# Fitting an antibody to a DUF2726 protein

How does an antibody grip a surface where charged and greasy side chains sit side by side? The site on this DUF2726 domain-containing protein is mostly helical, and it mixes arginines and lysines with acidic residues, small hydrophobic ones and a tyrosine. Covering a nonpolar patch is usually favorable, but covering a charge strips away its water, a cost that a suitable partner has to repay.

Target sequence: MPLGCLASLFGLRDAPTPASPPSSPPPAEKRVPDSLPVAARRYFFSADENAFFRALEDALVGTGYRAFPNVRLNDLFTITDPAERGAVLGRLRDKHVDFVIVDAADHFRPLLAIELDGQSHRKAEQQYRDSVKDVIFRSGGLKLLRLPSRRYAVAELRGVLEREGLRGPR

Starting antibody variable domains: VH: QITLKESGPTLVKPTQTLTLTCTVSGFSLKYSGVNWIRQPPGKALEWLGVIFPIGFTNYNAAFMSRLTITKDNSKNQVVLTMNNMDPVDTATYYCARKTDNEDSMALAYWGQGTLVTVSS VL: DIQMTQSPSSLSASVGDRVTITCKASQDIDDYLAWYQQKPGKAPKLLIYDAFTRYTGVPDRFSGSGYGTDFTFTISSLQPEDIATYFCQQNDVFPFTFGQGTKLEIK

The predicted pose of the binder on its target:
């Protein structure tokens, strides 16, 4: 959304804050500024992500599984070759997967990652990032399930998860 | 240090198949794709295609019917094969890799290029 | 395919001059535009990516701007070593496409 996009004052990352006089920061070698131009996002999820997460949570009721949203790859994988740490660490820290299903009864062990594929499949950058993610999941031994970004019924999601080998409600 | 180097024949006869090898060092083909670009003498650069880390390819439609890009991750090699060469295919051929910035597809690392001449 | 139209095709300027080159995309590419320098017999060298971000090690005199379809590349004070051909390139969608180039000479 361009900066002149409605000059929007609400709900966007460019939403203005009231101007205030700058404060005088103390001297420091690596000083933190008195303020930064940030504001909290109004919503964590897109509309489709919100609906999906709610349906996913409902599908997992009674299973002993939980869903975690927006998980960094650095939290799912370890680097097994110290000589490659520099080359690999950035790729793990800079990428997320939309959801991870974990087994709460087994120390929240990751079982399945889920990516909602949206409308931007045409962009070259997105195709490259998707290819790198696929290599990471394949190499690390955690399945990545890619689903179209749309509304899902709870029963539909249960069926998808059962086909992936996850147990149903108990 | 990241390097790419093109190798292969410098003279090809019309109708023959061109095979060029890009040998890479300082990065892994498991995590970075390689692009092929050519430049006819005195003319603009033409993007030929890319091989993604997972091994899928995207080809420029203008060349797609006669172009194949493959790789061998363990040998650090990416191979360009172009069938039915014609004198208009005379160009310097480059392999290139994108910048380290994950959000940019700009081509930061280039081989020296190899001139391929197509003539009788 | 997205056509990149670059102008001028050539230009001649004196050391110390400000040089401006423009690039126009046939459709909106947001800021997915790069600028390259190519000297005779050499591979292209990346100068600017994302329309305005200087690549590592590129001198401050090189800059870029623009968004959407109209982009500008500037050398603020021309140096003798800047003799080259300059290309824009879109990397929004495949196939990547390049401008025809601007040959820069020093008079």
């Amino acid at each position: 959304m361009p900066l002149g996009c409605l000059a929007s004052l609400f709900g966007l990352r460019d939403a203005p804050t009231p101007a205030s006089p700058p404060s005088s920061p103390p001297p420091a070698e690596k000083r933190v500024p008195d303020s930064l131009p940030v504001a909290a996002r109004r919503y964590f999820f897109s509309a489709d992500e919100n609906a999906f997460f709610r349906a996913l949570e409902d599908a997992l009721v009674g299973t002993g599984y939980r869903a975690f949203p927006n998980v960094r790859l650095n939290d799912l994988f370890t680097i097994t070759d110290p000589a490659e740490r520099g080359a690999v660490l950035g790729r793990l820290r800079d990428k997320h997967v939309d959801f991870v299903i974990v087994d709460a009864a087994d120390h929240f062990r990751p079982l399945l990652a889920i990516e909602l594929d949206g409308q931007s499949h045409r962009k070259a950058e997105q195709q490259y990032r998707d290819s790198v993610k696929d290599v990471i999941f394949r190499s690390g031994g955690l399945k990545l399930l890619r689903l179209p970004s749309r509304r899902y019924a709870v029963a539909e999601l249960r069926g998808v998860l059962e086909r992936e080998g996850l147990r149903g409600p108990r | 240090q990241i390097t790419l180097k093109e190798s292969g024949p410098t003279l090809v006869k019309p109708t023959q198949t061109l095979t060029l090898t890009c040998t890479v060092s300082g990065f892994s083909l498991k995590y970075s794709g390689v692009n092929w670009i050519r430049q006819p003498p005195g003319k603009a650069l033409e993007w030929l295609g890319v091989i993604f880390p997972i091994g899928f390819t995207n080809y420029n439609a203008a060349f797609m019917s006669r172009l194949t890009i493959t790789k061998d991750n363990s040998k650090n090699q990416v191979v360009l094969t172009m069938n039915n060469m014609d004198p208009v295919d005379t160009a310097t051929y480059y392999c290139a890799r994108k910048t380290d910035n994950e959000d940019s597809m700009a081509l930061a690392y280039w081989g020296q290029g190899t001139l391929v001449t197509v003539s009788s | 395919d997205i056509q990149m139209t670059q102008s001028p095709s050539s230009l001649s300027a004196s050391v110390g001059d400000r040089v401006t080159i423009t690039c126009k995309a046939s459709q909106d590419i947001d800021d997915y535009l790069a600028w390259y320098q190519q000297k005779p017999g050499k591979a292209p060298k990346l100068l600017i990516y994302d329309a305005f971000t200087r690549y590592t090690g590129v001198p401050d005199r090189f800059s870029g701007s623009g968004y959407g379809t109209d982009f500008t590349f500037t050398i603020s004070s021309l140096q003798p070593e800047d003799i080259a051909t300059y290309f824009c390139q879109q990397n929004d969608v495949f196939p990547f496409t390049f401008g025809q180039g601007t040959k820069l000479e020093i008079k």

All structures and effects on binding here come from a model's predictions, not from measurements. Each candidate is built from the best design so far, called the template, and compared with it. Antibody residues are labeled heavy or light and numbered sequentially along each chain, without a standard antibody numbering scheme.

1. Heavy Ser32 to Tyr, in CDR-H1, leaves predicted binding essentially unchanged. The serine hydrogen-bonds to target Arg91, and the tyrosine keeps such a bond while also resting against the arginine. Meanwhile, heavy Phe52 loses contact with target Tyr128, so gain and loss may cancel. The starting design remains the template.

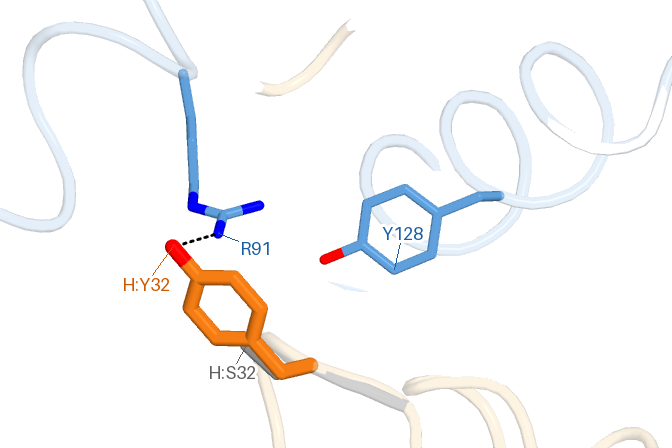
Heavy Ser32 to Tyr near target Arg91 and Tyr128, with the old side chain in gray, the new one in orange and target residues in blue. Dashes in these pictures mark polar contacts in a single prediction; the text counts only contacts that most of the models share.

2. With heavy Phe52 to Arg, in CDR-H2, predicted binding is greatly reduced. The phenylalanine lies against target Gln127, Tyr128 and Ser131. The candidate cannot be placed reliably on the target, so its contacts are unknown. A flexible, charged side chain is probably a poor substitute for a flat ring on this helix face, and Phe stays.

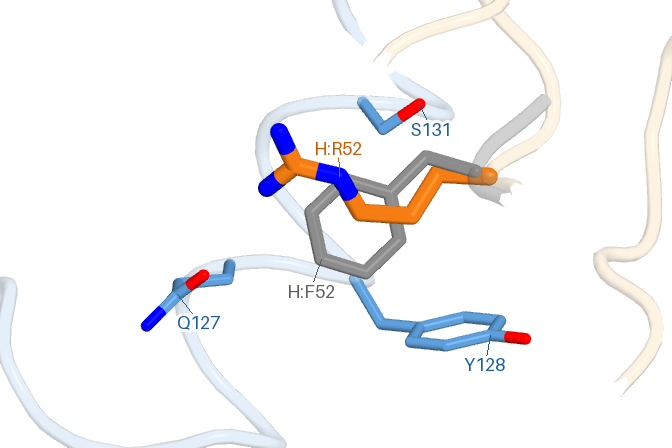
Heavy Phe52 to Arg, overlaid on the template's pose beside target Gln127, Tyr128 and Ser131.

3. Heavy Asp103 to Ser, in CDR-H3, makes no real difference to predicted binding. The aspartate forms a salt bridge with target Arg129 but also sits near the negative charge of target Glu125. Serine only grazes Glu125. Removing an attraction and a repulsion together plausibly comes out even, and the template is kept.

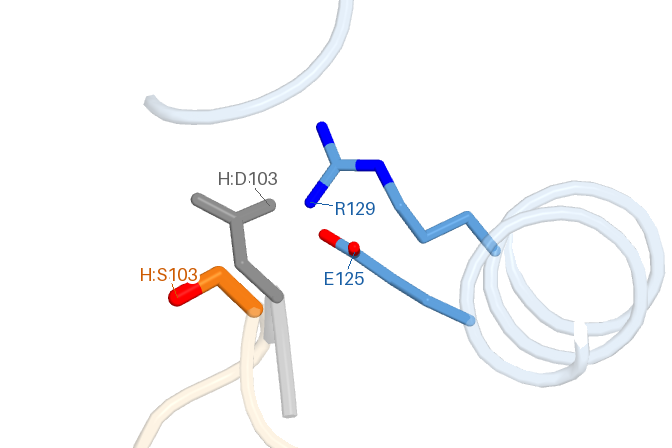
Heavy Asp103 to Ser, with target Glu125 and Arg129.

4. This candidate pairs heavy Asp103 to Thr with light Asp92 to Pro, and predicted binding is sharply reduced. No trustworthy pose emerges. In the template, light Asp92 in CDR-L3 forms a salt bridge with target Lys123 and a backbone-to-backbone hydrogen bond with target Ala124. Proline removes the charge and constrains the backbone. Since heavy position 103 tolerates serine, the proline is the likelier cause, though it is not tested alone. Neither replacement is retained.

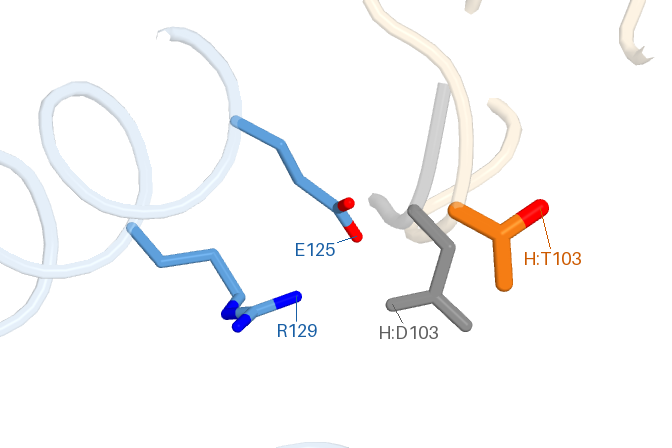
Heavy Asp103 to Thr, overlaid on the template's pose near target Glu125 and Arg129.

5. Heavy Tyr31 to Leu comes with heavy Ile54 to Asn, and predicted binding is improved. In CDR-H1, the tyrosine touches target Val88, Arg91 and Val135 and has a backbone hydrogen bond to Arg91, whereas leucine simply leans on Arg91. In CDR-H2, the isoleucine has a backbone hydrogen bond to target Ser131 and lies against Asp134, Val135 and Arg138. Asparagine sits against Ser131 and Asp134 and hydrogen-bonds to the latter, while heavy Pro53 gains contact with target Val132. An amide may suit this polar spot better than a hydrocarbon, but the credit belongs to the pair, which enters the template.

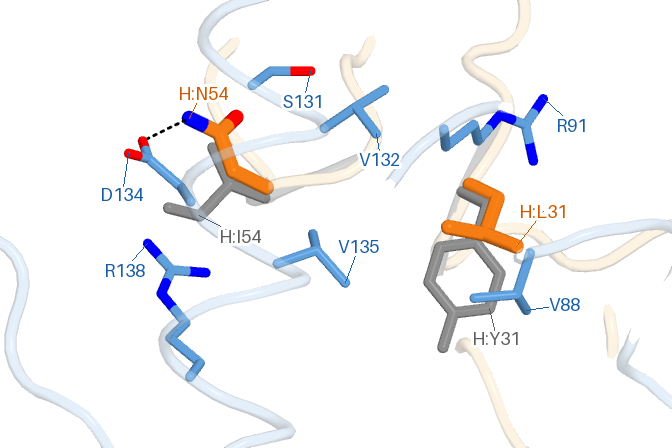
Heavy Tyr31 to Leu and Ile54 to Asn, among target Val88, Arg91, Ser131, Val132, Asp134, Val135 and Arg138.

6. Combining heavy Leu31 to Pro with light Val93 to Trp greatly reduces predicted binding. The leucine rests on target Arg91, while the valine, in CDR-L3, only brushes target Arg122 and Ala124. The new arrangement is too uncertain to read. Proline could distort CDR-H1, or the bulky tryptophan could crowd the light chain's approach. The template stands.

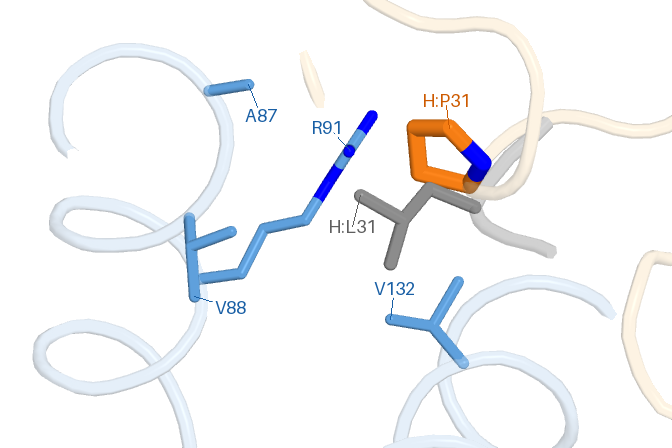
Heavy Leu31 to Pro, overlaid on the template's pose near target Ala87, Val88, Arg91 and Val132.

7. Heavy Lys30 to Leu, in CDR-H1, improves predicted binding. The lysine hardly reaches target Val135, but leucine settles against it, and neighboring heavy Leu31 picks up target Ala87. This replacement comes alone, so the gain can be assigned to it. The likely reason is that a nonpolar side chain covers the valine without bringing along a charge that needs water. Heavy Leu30 is carried forward.

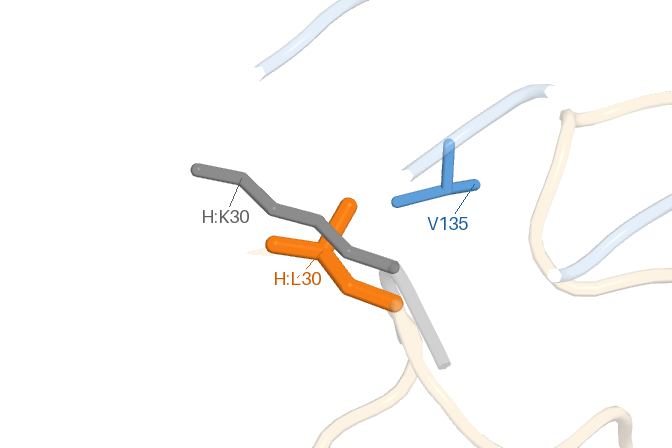
Heavy Lys30 to Leu, beside target Val135.

8. In CDR-H3, heavy Glu102 to Tyr and heavy Met105 to Trp together leave predicted binding much reduced. The glutamate pairs with target Lys95 and touches Arg129, although it also lies near the acidic Asp94. The methionine fits against target Ala124, Glu125 and Tyr128. With no dependable pose for the candidate, both the missing charge and the rigid bulk of tryptophan are possible causes. Both replacements are dropped.

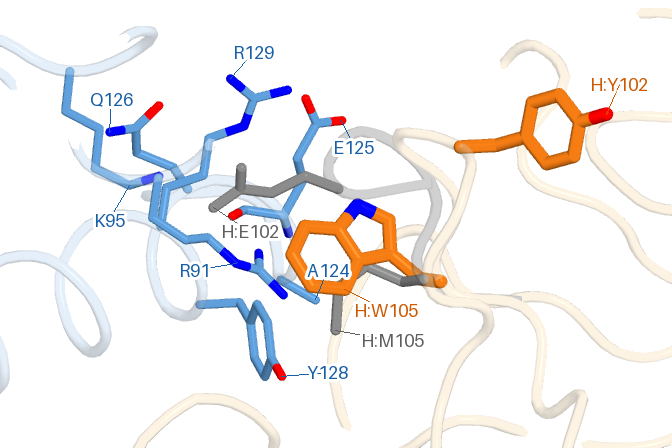
Heavy Glu102 to Tyr and Met105 to Trp, with target residues including Arg91, Lys95, Ala124, Glu125, Tyr128 and Arg129.

9. The next candidate carries heavy Leu31 to Phe, light Tyr32 to Phe and light Phe94 to Tyr, and predicted binding is reduced. Heavy Phe31 keeps target Arg91, trades Ala87 for Val88 and Val132, and makes a backbone hydrogen bond to Tyr128. Light Tyr94 touches target Ala124 and Gln127 as before. In CDR-L1, light Phe32 lacks the hydroxyl that bonds to target Glu125, and it only skims Lys123. That loss might matter, but heavy Asn54 and Asn58 gain hydrogen bonds to the target, so the contacts do not clearly explain the decline. The template is retained.

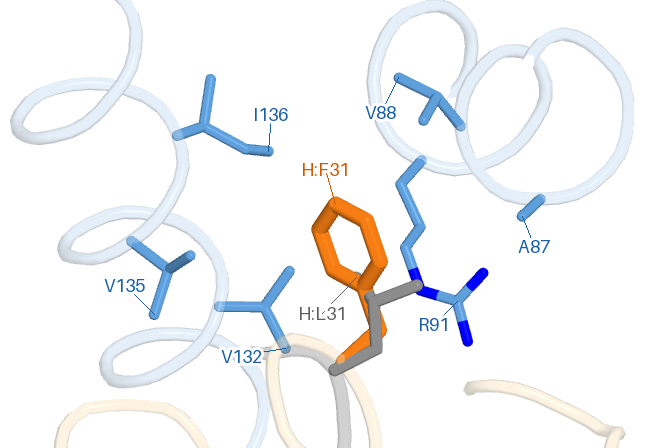
Heavy Leu31 to Phe, among target Ala87, Val88, Arg91, Val132, Val135 and Ile136.

10. When heavy Ser32 to Tyr is joined by heavy Gly33 to Met, predicted binding is improved. In this template the serine has no lasting contact, and the glycine scarcely meets target Tyr128. The new tyrosine hydrogen-bonds to target Arg91, and methionine supplies a flexible nonpolar side chain against Tyr128. The tyrosine alone is neutral in candidate 1, which points toward the methionine or the combination, although the template there is different. Both replacements are adopted.

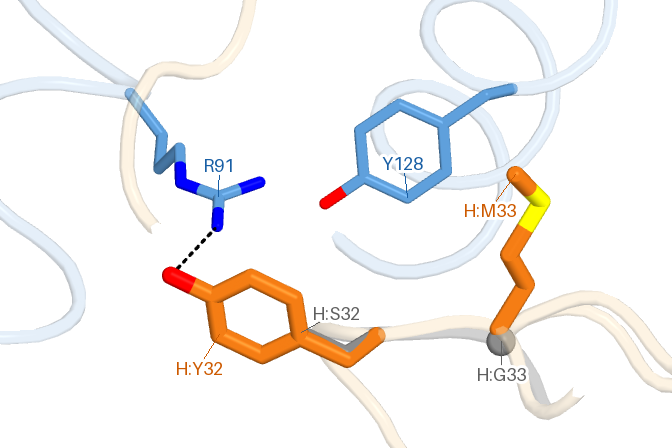
Heavy Ser32 to Tyr and Gly33 to Met, with target Arg91 and Tyr128.

11. Heavy Glu102 to Asp plus heavy Asp103 to Gly leaves predicted binding about the same. The glutamate now forms salt bridges with target Arg91, Lys95 and Arg129, and the shorter aspartate preserves them all, suggesting that charge matters more than length here. Glycine gives up both the attraction to target Arg129 and the repulsion from Glu125, much as serine does in candidate 3. The template does not change.

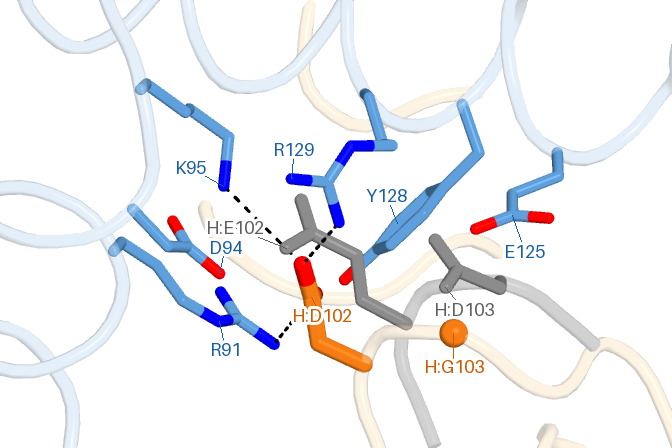
Heavy Glu102 to Asp and Asp103 to Gly, near target Arg91, Asp94, Lys95, Glu125, Tyr128 and Arg129.

12. Heavy Phe56 to Lys, heavy Lys98 to Met and light Phe52 to Ser together improve predicted binding. Heavy position 56 in CDR-H2 and light position 52 in CDR-L2 make no persistent target contact before or after. In CDR-H3, methionine lies against target Tyr128 just as lysine does, but without a positive charge, which may help at a site rich in basic residues. Elsewhere, heavy Asn58 gains a hydrogen bond to target Gln127, and heavy Asp103 is no longer close to target Glu125. The individual effects cannot be separated, and all three replacements join the template.

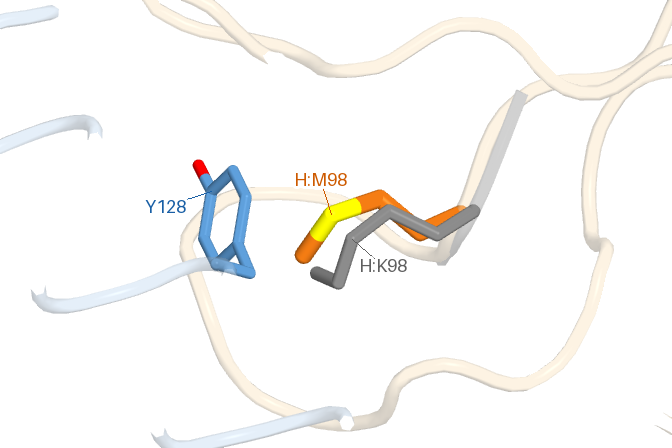
Heavy Lys98 to Met, beside target Tyr128.

13. With heavy Pro53 to Val and light Asn91 to Val, predicted binding holds steady. The CDR-H2 proline touches target Tyr128, Ser131 and Val132, while valine exchanges Tyr128 for Val135, apparently an even trade along the helix. Light position 91 makes only glancing contact with target Ala124 either way. A new hydrogen bond from heavy Glu102 to target Tyr128 brings no net gain, and the candidate is set aside.

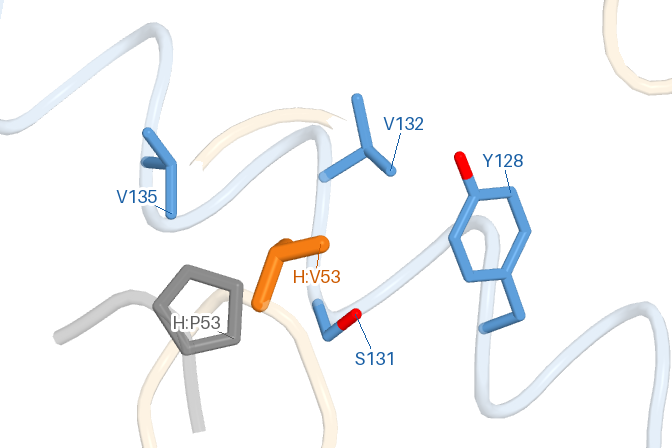
Heavy Pro53 to Val, with target Tyr128, Ser131, Val132 and Val135.

14. For heavy Asn101 to Asp, heavy Glu102 to Phe and light Phe96 to Met, the result is reduced predicted binding. Heavy Phe102 rests on target Gly90 and Arg91 but cannot replace the glutamate's salt bridges to Arg91, Lys95 and Arg129. Heavy Asp101 loses a faint contact with Arg91, and light Met96 loses the ring's contact with target Ala124. Heavy Asp103 gains a bridge to Arg129 but again approaches target Glu125. Losing the acid at heavy 102 is the most plausible cause, though the other replacements may contribute. None is kept.

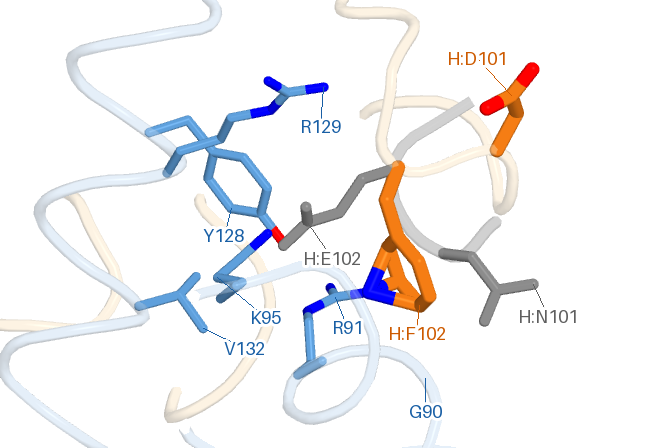
Heavy Glu102 to Phe and Asn101 to Asp, near target Gly90, Arg91, Lys95, Tyr128, Arg129 and Val132.

15. Light Tyr32 to Ala with light Phe94 to Gln leaves predicted binding effectively unchanged. Alanine gives up the hydrogen bond to target Glu125, and glutamine keeps contact with target Ala124 but not Gln127. In possible compensation, heavy Asn54 gains hydrogen bonds to target Ser131, and light Asp92 settles against target Lys123. The Glu125 bond therefore looks dispensable, which cautions against blaming its loss alone for candidate 9. The template keeps both aromatic residues.

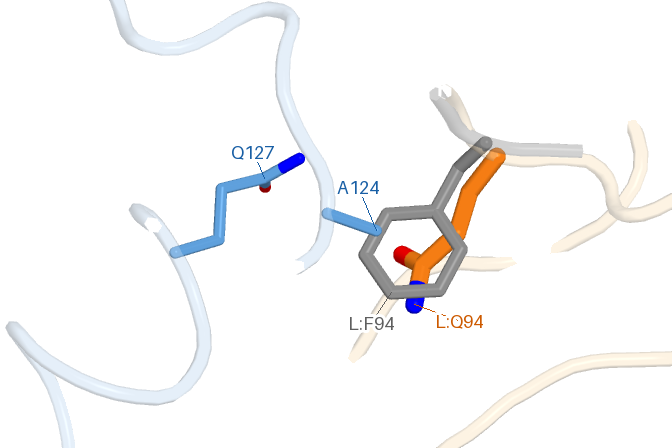
Light Phe94 to Gln, with target Ala124 and Gln127.

16. After light Asp92 to Glu and light Val93 to Leu, predicted binding is about the same. Glutamate touches target Lys123 without the aspartate's salt bridge, but the backbone hydrogen bond to target Ala124 survives. Leucine lies against Lys123, which valine only brushes. Alongside candidate 4, this suggests that the loop's backbone shape matters more than that particular salt bridge. The replacements are not taken up.

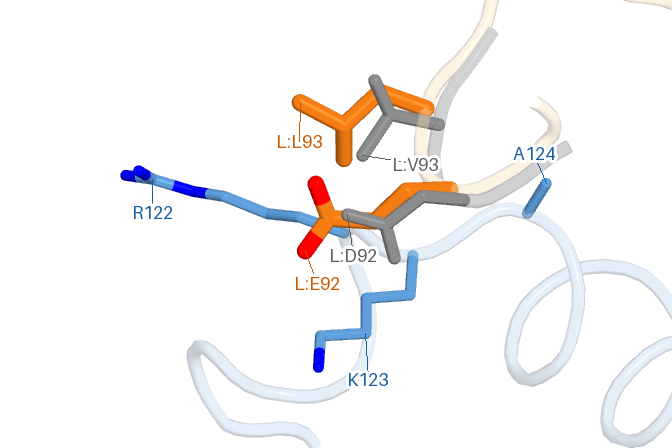
Light Asp92 to Glu and Val93 to Leu, beside target Arg122, Lys123 and Ala124.

The best design overall is candidate 12, whose predicted binding is greatly improved over the start and whose interface is modeled with confidence. It differs from the start by heavy Leu30, Leu31, Tyr32, Met33, Asn54, Lys56 and Met98, and light Ser52.

Its sequence is: VH: QITLKESGPTLVKPTQTLTLTCTVSGFSLLLYMVNWIRQPPGKALEWLGVIFPNGKTNYNAAFMSRLTITKDNSKNQVVLTMNNMDPVDTATYYCARMTDNEDSMALAYWGQGTLVTVSS VL: DIQMTQSPSSLSASVGDRVTITCKASQDIDDYLAWYQQKPGKAPKLLIYDASTRYTGVPDRFSGSGYGTDFTFTISSLQPEDIATYFCQQNDVFPFTFGQGTKLEIK

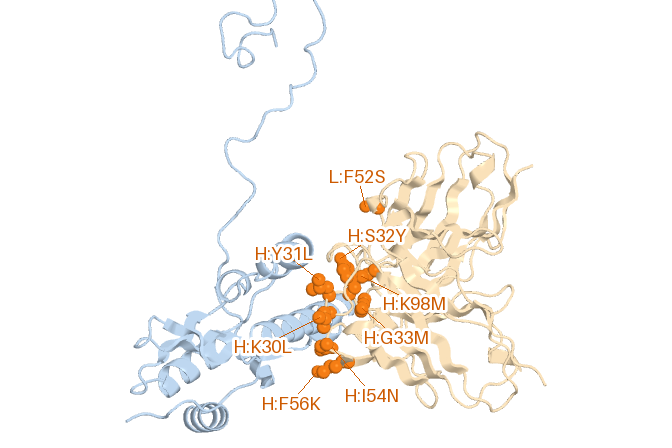
The whole final complex, with the target in pale blue, the antibody in pale orange and side chains that differ from the start as orange spheres.

The predictions favor a binder that surrounds target Tyr128 with nonpolar side chains. Heavy Met33, Phe52, Pro53, Met98 and Met105 do that job, and heavy Leu30 extends the cover to target Val135. Beside this core they favor an acid at heavy 102, either Glu or Asp, facing target Arg91, Lys95 and Arg129, with heavy Leu31 and Tyr32 also engaging Arg91. Neutral hydrogen-bonding side chains appear to suit the polar margins, where heavy Asn54 meets target Asp134 and heavy Asn58 meets target Gln127.

The light chain holds the region around target Lys123 and Ala124. Light Asp30 and Asp92 pair with the lysine, while light Phe94, Phe96 and the backbone at light 92 meet the alanine. There is some freedom of side chain at light 32 and 91 through 94, as there is at heavy 53 and 103.

The clearest thing to avoid is arginine in place of the ring at heavy 52. On evidence from combined replacements only, the predictions also disfavor an aromatic residue at heavy 102, proline at heavy 31 or light 92, and tryptophan at heavy 105 or light 93.